The surface that the binder covered lay on a putative amidase domain-containing protein from Eubacteriales. It combined a helical patch of aromatic and aliphatic side chains with loops that offered backbone groups and an aspartate for hydrogen bonding. The binder was a helical miniprotein of 75 residues.

Target sequence: MYYYGNFYRTNSYNRQEAVRYALNYSLSPNETYRYFGLHGDGGGDCTNFISQCLKAGGSPFAYDSSPWWYRKNIANSKNDTWSVSWAVAHSLYWTLKVRSQSRAPGLKSVEVQNIEELDLGDLIQYENYKGLIYHSTIVTSFTNEGGKRVPLISQHTYDARNISYVKPAAKKMHFMKIEVS

Starting binder sequence: DEELDKLMYAVTLNPKLSEAMSEVVNKHGMGNFKFVSLVREMGAYFSSKGLKLTDNLSKEELIKILEEVYEKKIK

All structures and changes in binding described here were computed, not measured.

At the start, the binder's first helix laid Asp5, Met8, Tyr9, Thr12 and Leu13 across a patch formed by target His90, Trp94 and Val98. Its second helix ran from target Ser65 and Pro67 to Trp82 and Val84. The beginning of its third helix presented backbone groups to target Asp41, while nearby side chains met target Val88, Ser91 and Leu132. In each round, a script made one or more mutations in the best design so far.

Round 1 changed asparagine 32 to methionine, at the start of the third helix. Predicted binding strength was far lower than for the starting design. Asn32 had hydrogen-bonded to the backbone of target Ala89 and Tyr134, and the variant could not be placed reliably on the target. Methionine cannot reproduce an amide's hydrogen bonds, and its flexible chain may have offered too little packing in return.

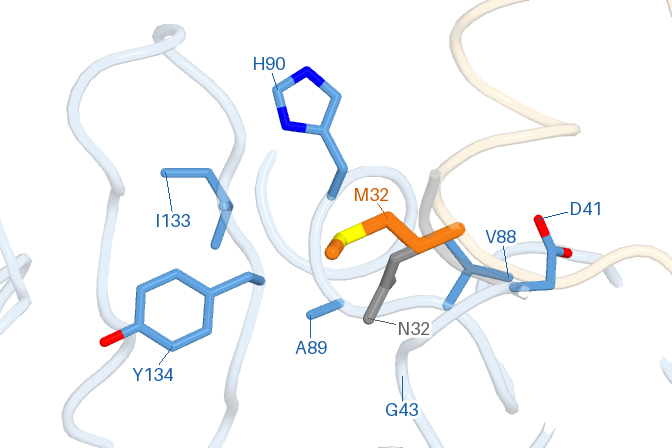
Asparagine 32 to methionine is shown near target Ala89 and Tyr134, with the old side chain gray, the new one orange and target residues blue. Only one of the repeated predictions is pictured each time, with dashes for its possible hydrogen bonds; the text follows the consensus of the predictions, so the two can differ.

Round 2 changed methionine 8 to histidine and threonine 12 to serine, both in the first helix. I'd call this pair a heavy loser for predicted binding. Met8 had rested on target His90 and Trp94, and Thr12 on target Ser66 and Val98. No dependable bound arrangement emerged. Both mutations reduced nonpolar surface, a plausible cost on this patch, although their effects could not be separated.

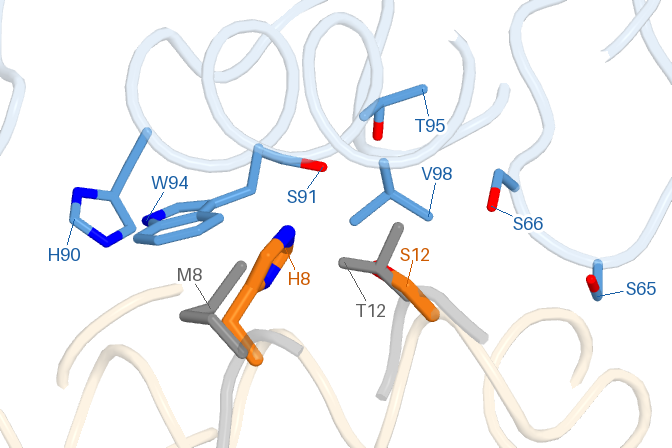
Methionine 8 to histidine and threonine 12 to serine are shown with target Ser66, His90, Trp94 and Val98.

Round 3 changed serine 22 to glycine in the second helix. The binder's modelled hold on the target was much weaker. Ser22 had hydrogen-bonded to the backbone of target Trp82, whereas glycine only grazed target Val84. Binder Phe33 also lost a backbone hydrogen bond to target Asp41. Glycine lacks a hydroxyl and tends to loosen helices, and either property could have mattered.

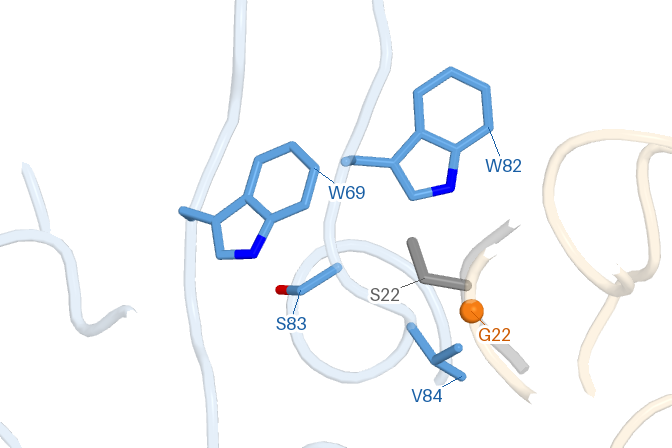
Serine 22 to glycine is shown beside target Trp82, Ser83 and Val84.

Round 4 changed asparagine 26 to valine in the second helix and phenylalanine 35 to methionine in the third. The complex was predicted to bind far less tightly than with the best design so far. Asn26 had touched target Trp82 and hydrogen-bonded to its backbone, while Phe35 had sat against target Val84, Val88 and Ser91. The variant's position was uncertain, but losing the amide, the rigid ring or both was a likely cause.

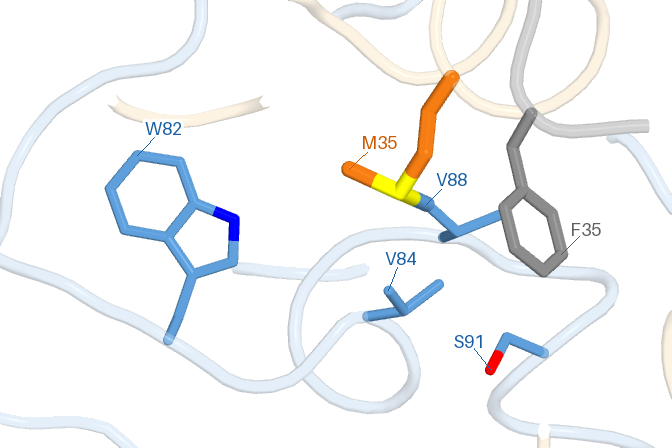
Phenylalanine 35 to methionine is shown among target Val84, Val88 and Ser91.

Round 5 changed valine 25 to alanine in the second helix and phenylalanine 33 to isoleucine in the third. In the prediction, this variant performed far worse than the best design so far. Val25 had contacted target Val84. Phe33 had lain against target Asp41, Gly42 and Leu132, bonding to Asp41 through its backbone. No convincing complex resulted. Alanine may have left a gap, or isoleucine, which branches close to the backbone, may have disturbed the start of the helix.

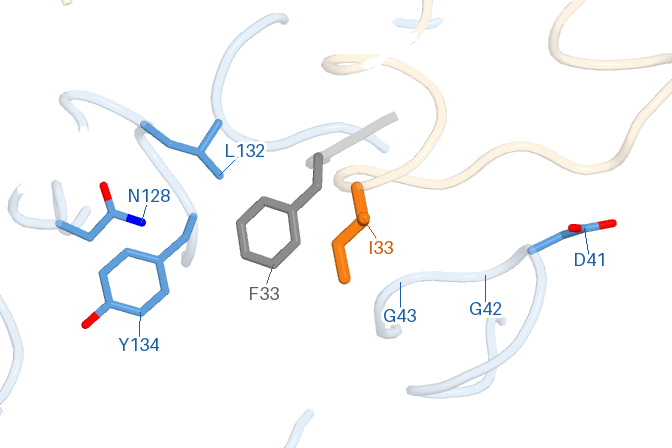
Phenylalanine 33 to isoleucine is shown with target Asp41, Gly42 and Leu132.

Round 6 changed proline 15 to glutamine and asparagine 26 to glutamine, toward opposite ends of the second helix. Computed binding strength seemed lower than for the best design so far. Pro15 had touched target Ser65; Gln15 added contact with target Asp64 and a hydrogen bond to the Tyr63 backbone. Gln26 kept the contacts with target Trp82 and also reached Thr81 and the Asp80 backbone. These added contacts did not explain the decline.

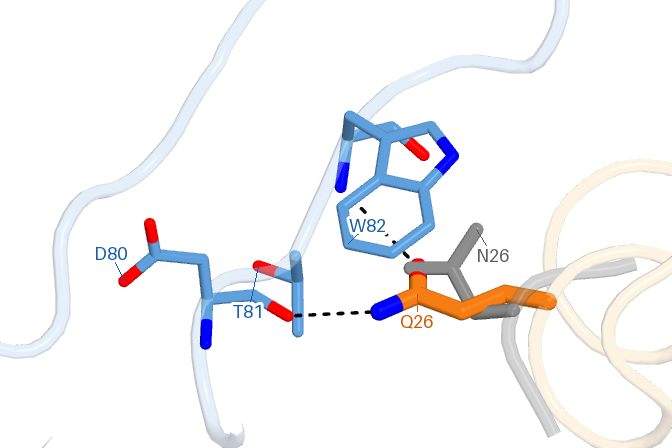
Asparagine 26 to glutamine is shown beside target Asp80, Thr81 and Trp82.

Round 7 changed aspartate 5 to glutamate in the first helix. I'd count this as a large loss in predicted binding. Either side chain lay against target Trp94, and binder Tyr9 even gained a hydrogen bond to target Gln101. The mutation kept the charge and added only a methylene group, and the contacts gave no clear reason for so large an effect.

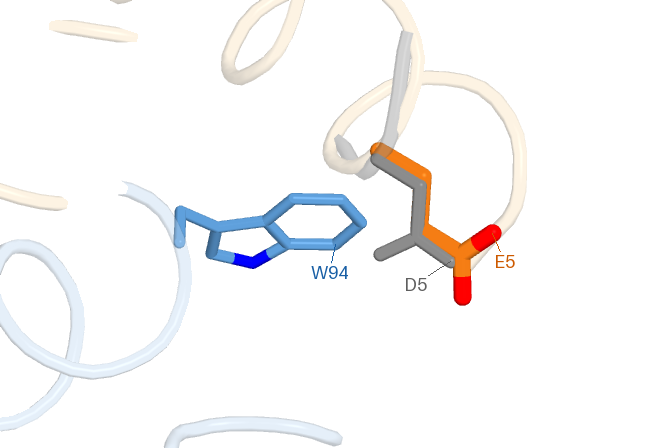
Aspartate 5 to glutamate is shown against target Trp94.

Round 8 changed aspartate 5 to lysine and asparagine 26 to valine. The binder's expected grip was much weaker. Asp5 had contacted target Trp94 and Asn26 had bonded to the backbone of target Trp82, but the variant had no trustworthy placement for comparison. The charge reversal, the missing amide or both could have been responsible.

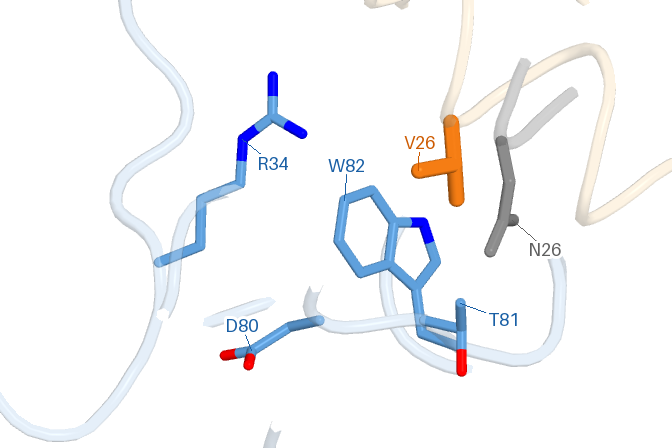
Asparagine 26 to valine is shown near target Asp80, Thr81 and Trp82.

Round 9 changed phenylalanine 33 to leucine. This variant was predicted to bind more tightly than the starting design, which had led until then. Leu33 kept the backbone-to-backbone hydrogen bond with target Asp41 and the packing against Asp41 and Leu132, while giving up another bond to Asp41 and contact with target Gly42. Binder Pro15 newly touched target Asp64. The contacts alone did not account for the gain, though leucine, smaller and well suited to helices, perhaps fitted more easily. Leu33 was carried forward.

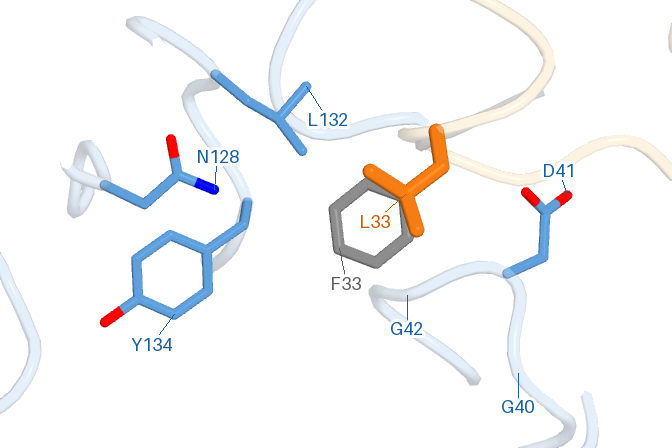
Phenylalanine 33 to leucine is shown with target Asp41, Gly42 and Leu132.

Round 10 changed asparagine 26 to isoleucine and phenylalanine 35 to methionine. Against the target, the variant was computed to perform far worse than the best design so far. It found no well-defined position. As in round 4, the mutations removed both an amide bonded to target Trp82 and a ring lying on target Val84 and Val88, suggesting that at least one of these mattered.

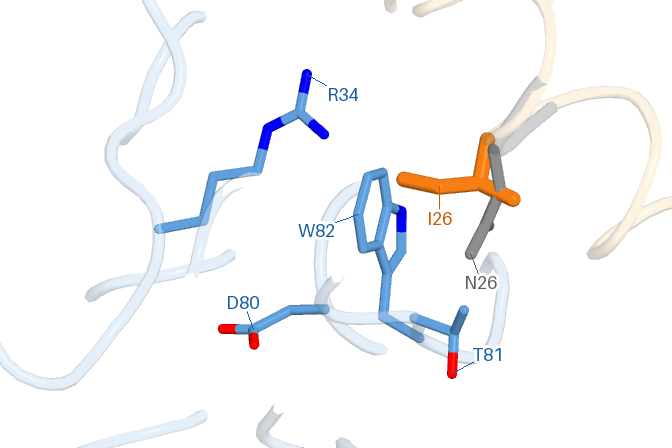
Asparagine 26 to isoleucine is shown near target Thr81 and Trp82, with the variant laid onto the earlier design's pose.

Round 11 changed proline 15 to lysine and, in the loop after the second helix, glycine 29 to glutamine. Predicted binding strength was higher than for the best design so far. Lys15 kept contact with target Asp64 and Ser65 and added a hydrogen bond to the Tyr63 backbone. Gly29 had only brushed target Asp41, whereas Gln29 hydrogen-bonded to target Arg34. Binder Ser18 gained a bond to the backbone of target Ser65, and binder Ser22 switched its backbone partner from target Trp82 to Val84. A positive charge near Asp64 and a longer polar reach from the loop could each have helped. Both mutations were kept.

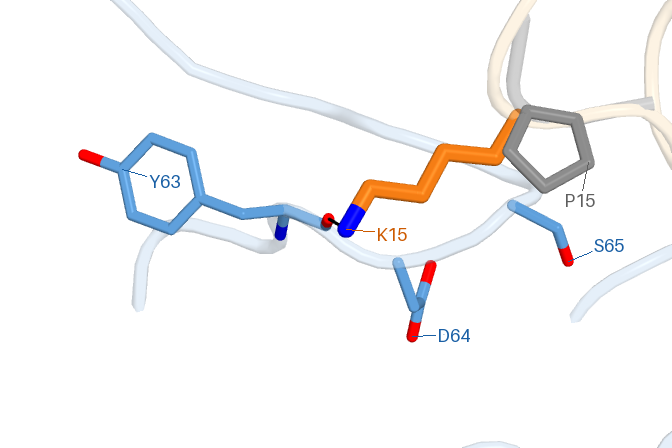
Proline 15 to lysine is shown beside target Tyr63, Asp64 and Ser65.

Round 12 changed aspartate 5 to glutamate and, in the third helix, lysine 34 to leucine. I'd call the pair a loser for predicted binding. Glu5 still touched target Trp94. Leu34 stayed against target Asp41 but lost the backbone hydrogen bond to it, and binder Asn32 lost contact with target Val88. Removing a positive charge beside Asp41 may have hurt, but Glu5 had already been unfavorable alone.

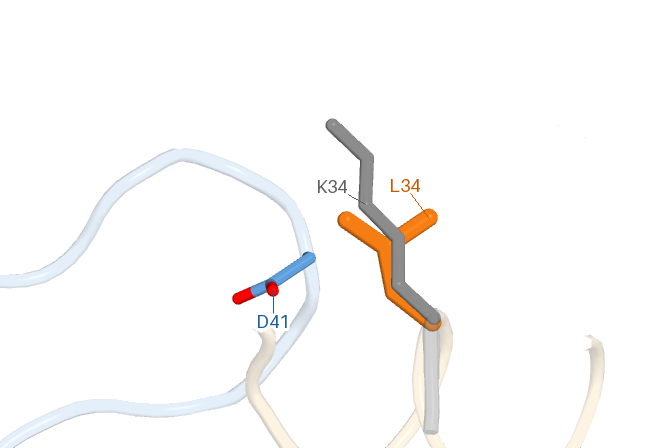
Lysine 34 to leucine is shown next to target Asp41.

Round 13 changed asparagine 32 to leucine and phenylalanine 35 to tyrosine. The binder's modelled hold was stronger. By then, Asn32 had been touching target Val88 and bonding to the backbones of target Asp41, His90 and Ile133. Leu32 gave up those bonds and nestled against target Val88 and Tyr134. Tyr35 kept a ring on target Val84 and Ser91 but left Val88. Nonpolar packing may have repaid the lost bonds. Given methionine's result in round 1, any such benefit probably depended on leucine's shape, the accompanying tyrosine or the earlier mutations. Both changes were carried forward.

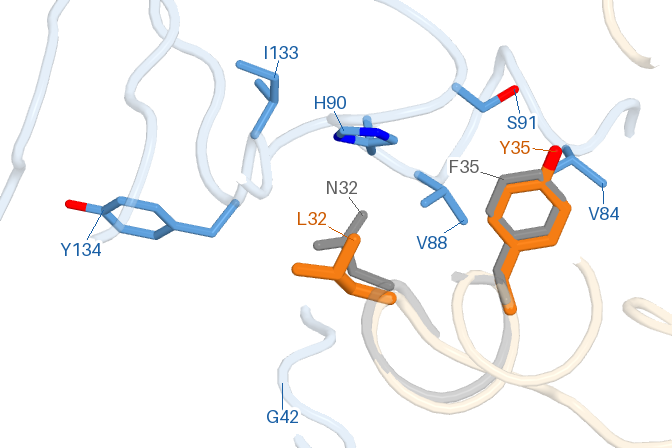
Asparagine 32 to leucine and phenylalanine 35 to tyrosine are shown with target Val84, Val88, Ser91 and Tyr134.

Round 14 changed leucine 32 to glutamate and tyrosine 35 back to phenylalanine. The complex was expected to be less tightly bound than that of the best design so far. Glu32 kept contact with target Val88 and bonded to the Gly42 and Ala89 backbones, but left Tyr134. Phe35 exchanged target Ser91 for Val88. The first helix's contacts also shifted, with binder Met8 leaving target Trp94. A charge beside nonpolar Val88 may have been costly, though the reversion could have contributed.

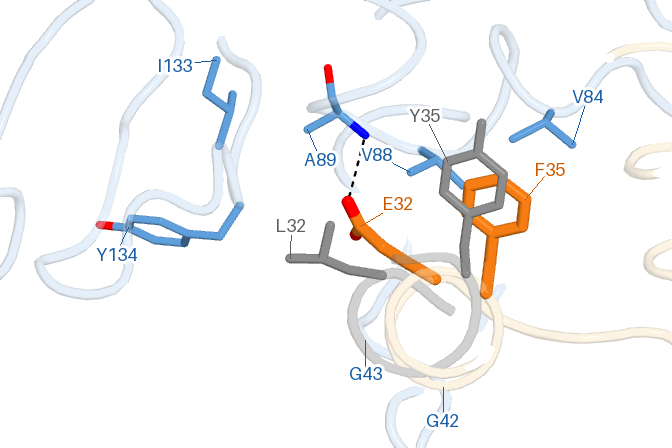
Leucine 32 to glutamate and tyrosine 35 to phenylalanine are shown with target Gly42, Val84, Val88, Ala89 and Tyr134.

Round 15 changed tyrosine 9 to lysine in the first helix. The variant's predicted performance was far worse than that of the best design so far. Tyr9 had spanned target Trp94 and Val98, while Lys9 reached only Trp94. Binder Met8 lost contact with that tryptophan, and binder Thr12 lost its backbone bond to target Ser66. The broad ring probably seated the helix in a way that a flexible, charged chain could not.

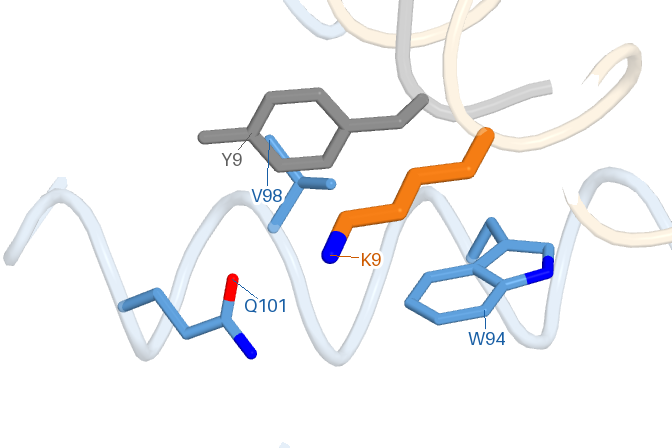
Tyrosine 9 to lysine is shown near target Trp94, Val98 and Gln101.

Round 16 changed asparagine 26 to methionine and glutamine 29 back to glycine. Computed binding strength seemed lower than for the best design so far. Met26 preserved the packing against target Thr81 and Trp82 but not the hydrogen bond to the Trp82 backbone, and Gly29 lost the bond to target Arg34. Losing either polar link could have explained the drop.

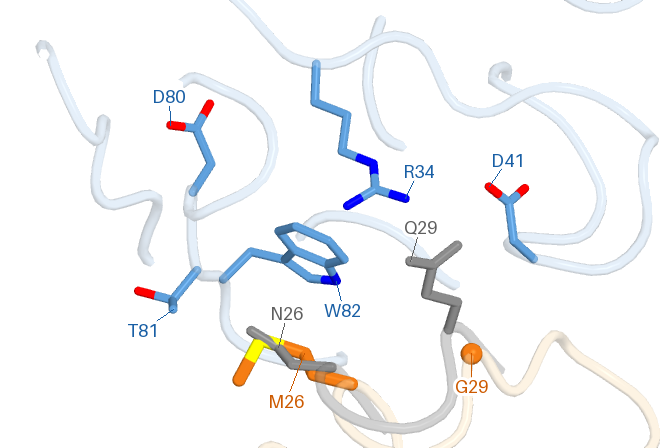
Asparagine 26 to methionine and glutamine 29 to glycine are shown with target Arg34, Asp41, Thr81 and Trp82.

Round 17 changed aspartate 5 to isoleucine and, in the loop before the third helix, methionine 30 to leucine. I'd judge this pair a major setback for predicted binding. Ile5 contacted target Gly131 instead of Trp94, binder Met8 also left Trp94, and binder Thr12 lost its bond to target Ser66 and its contact with Thr95. Position 30 hardly met target Asp41 in either form, so a displaced first helix seemed the likelier cause, although neither mutation was tested alone.

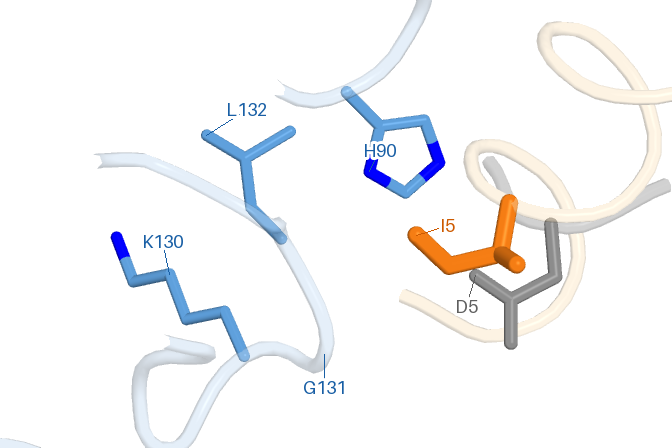
Aspartate 5 to isoleucine is shown near target His90, Gly131 and Leu132, with the old binder laid onto the new pose.

The best design overall came from round 13 and was predicted to bind far better than the start. It carried proline 15 to lysine, glycine 29 to glutamine, asparagine 32 to leucine, phenylalanine 33 to leucine and phenylalanine 35 to tyrosine.

Final binder sequence: DEELDKLMYAVTLNKKLSEAMSEVVNKHQMGLLKYVSLVREMGAYFSSKGLKLTDNLSKEELIKILEEVYEKKIK

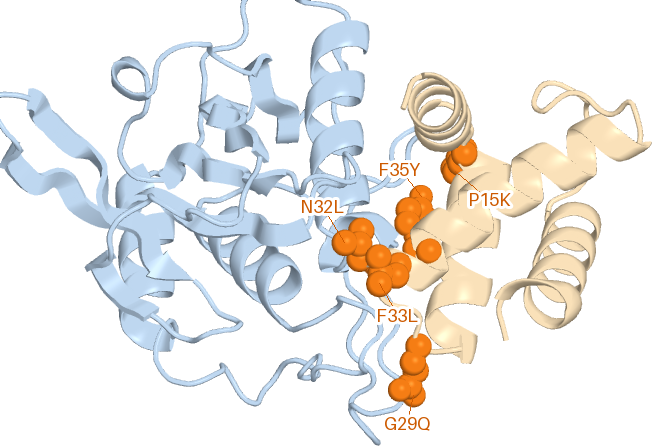
The whole final complex is shown with the target pale blue, the binder pale orange and the side chains that differ from the start as orange spheres.

Taken together, the predictions favored a binder whose first helix covered target His90, Trp94 and Val98 with Met8, an aromatic Tyr9, Thr12 and Leu13, alongside a short aspartate at position 5. Along the target's loops they favored polar side chains: binder Ser22 and Asn26 for the backbone around target Trp82 and Val84, and the pair Lys15 and Gln29 for target Tyr63, Asp64 and Arg34. In the third helix they favored leucine at 33, leucine at 32 together with tyrosine at 35, and a backbone at Leu33 and Lys34 kept bonded to target Asp41.

The clearest things to avoid, each unfavorable in the predictions as a single mutation, were glutamate at binder position 5, lysine at 9, glycine at 22 and methionine at 32. Replacing binder Asn26 or putting methionine at 35 also fared poorly every time, though always in company with another mutation.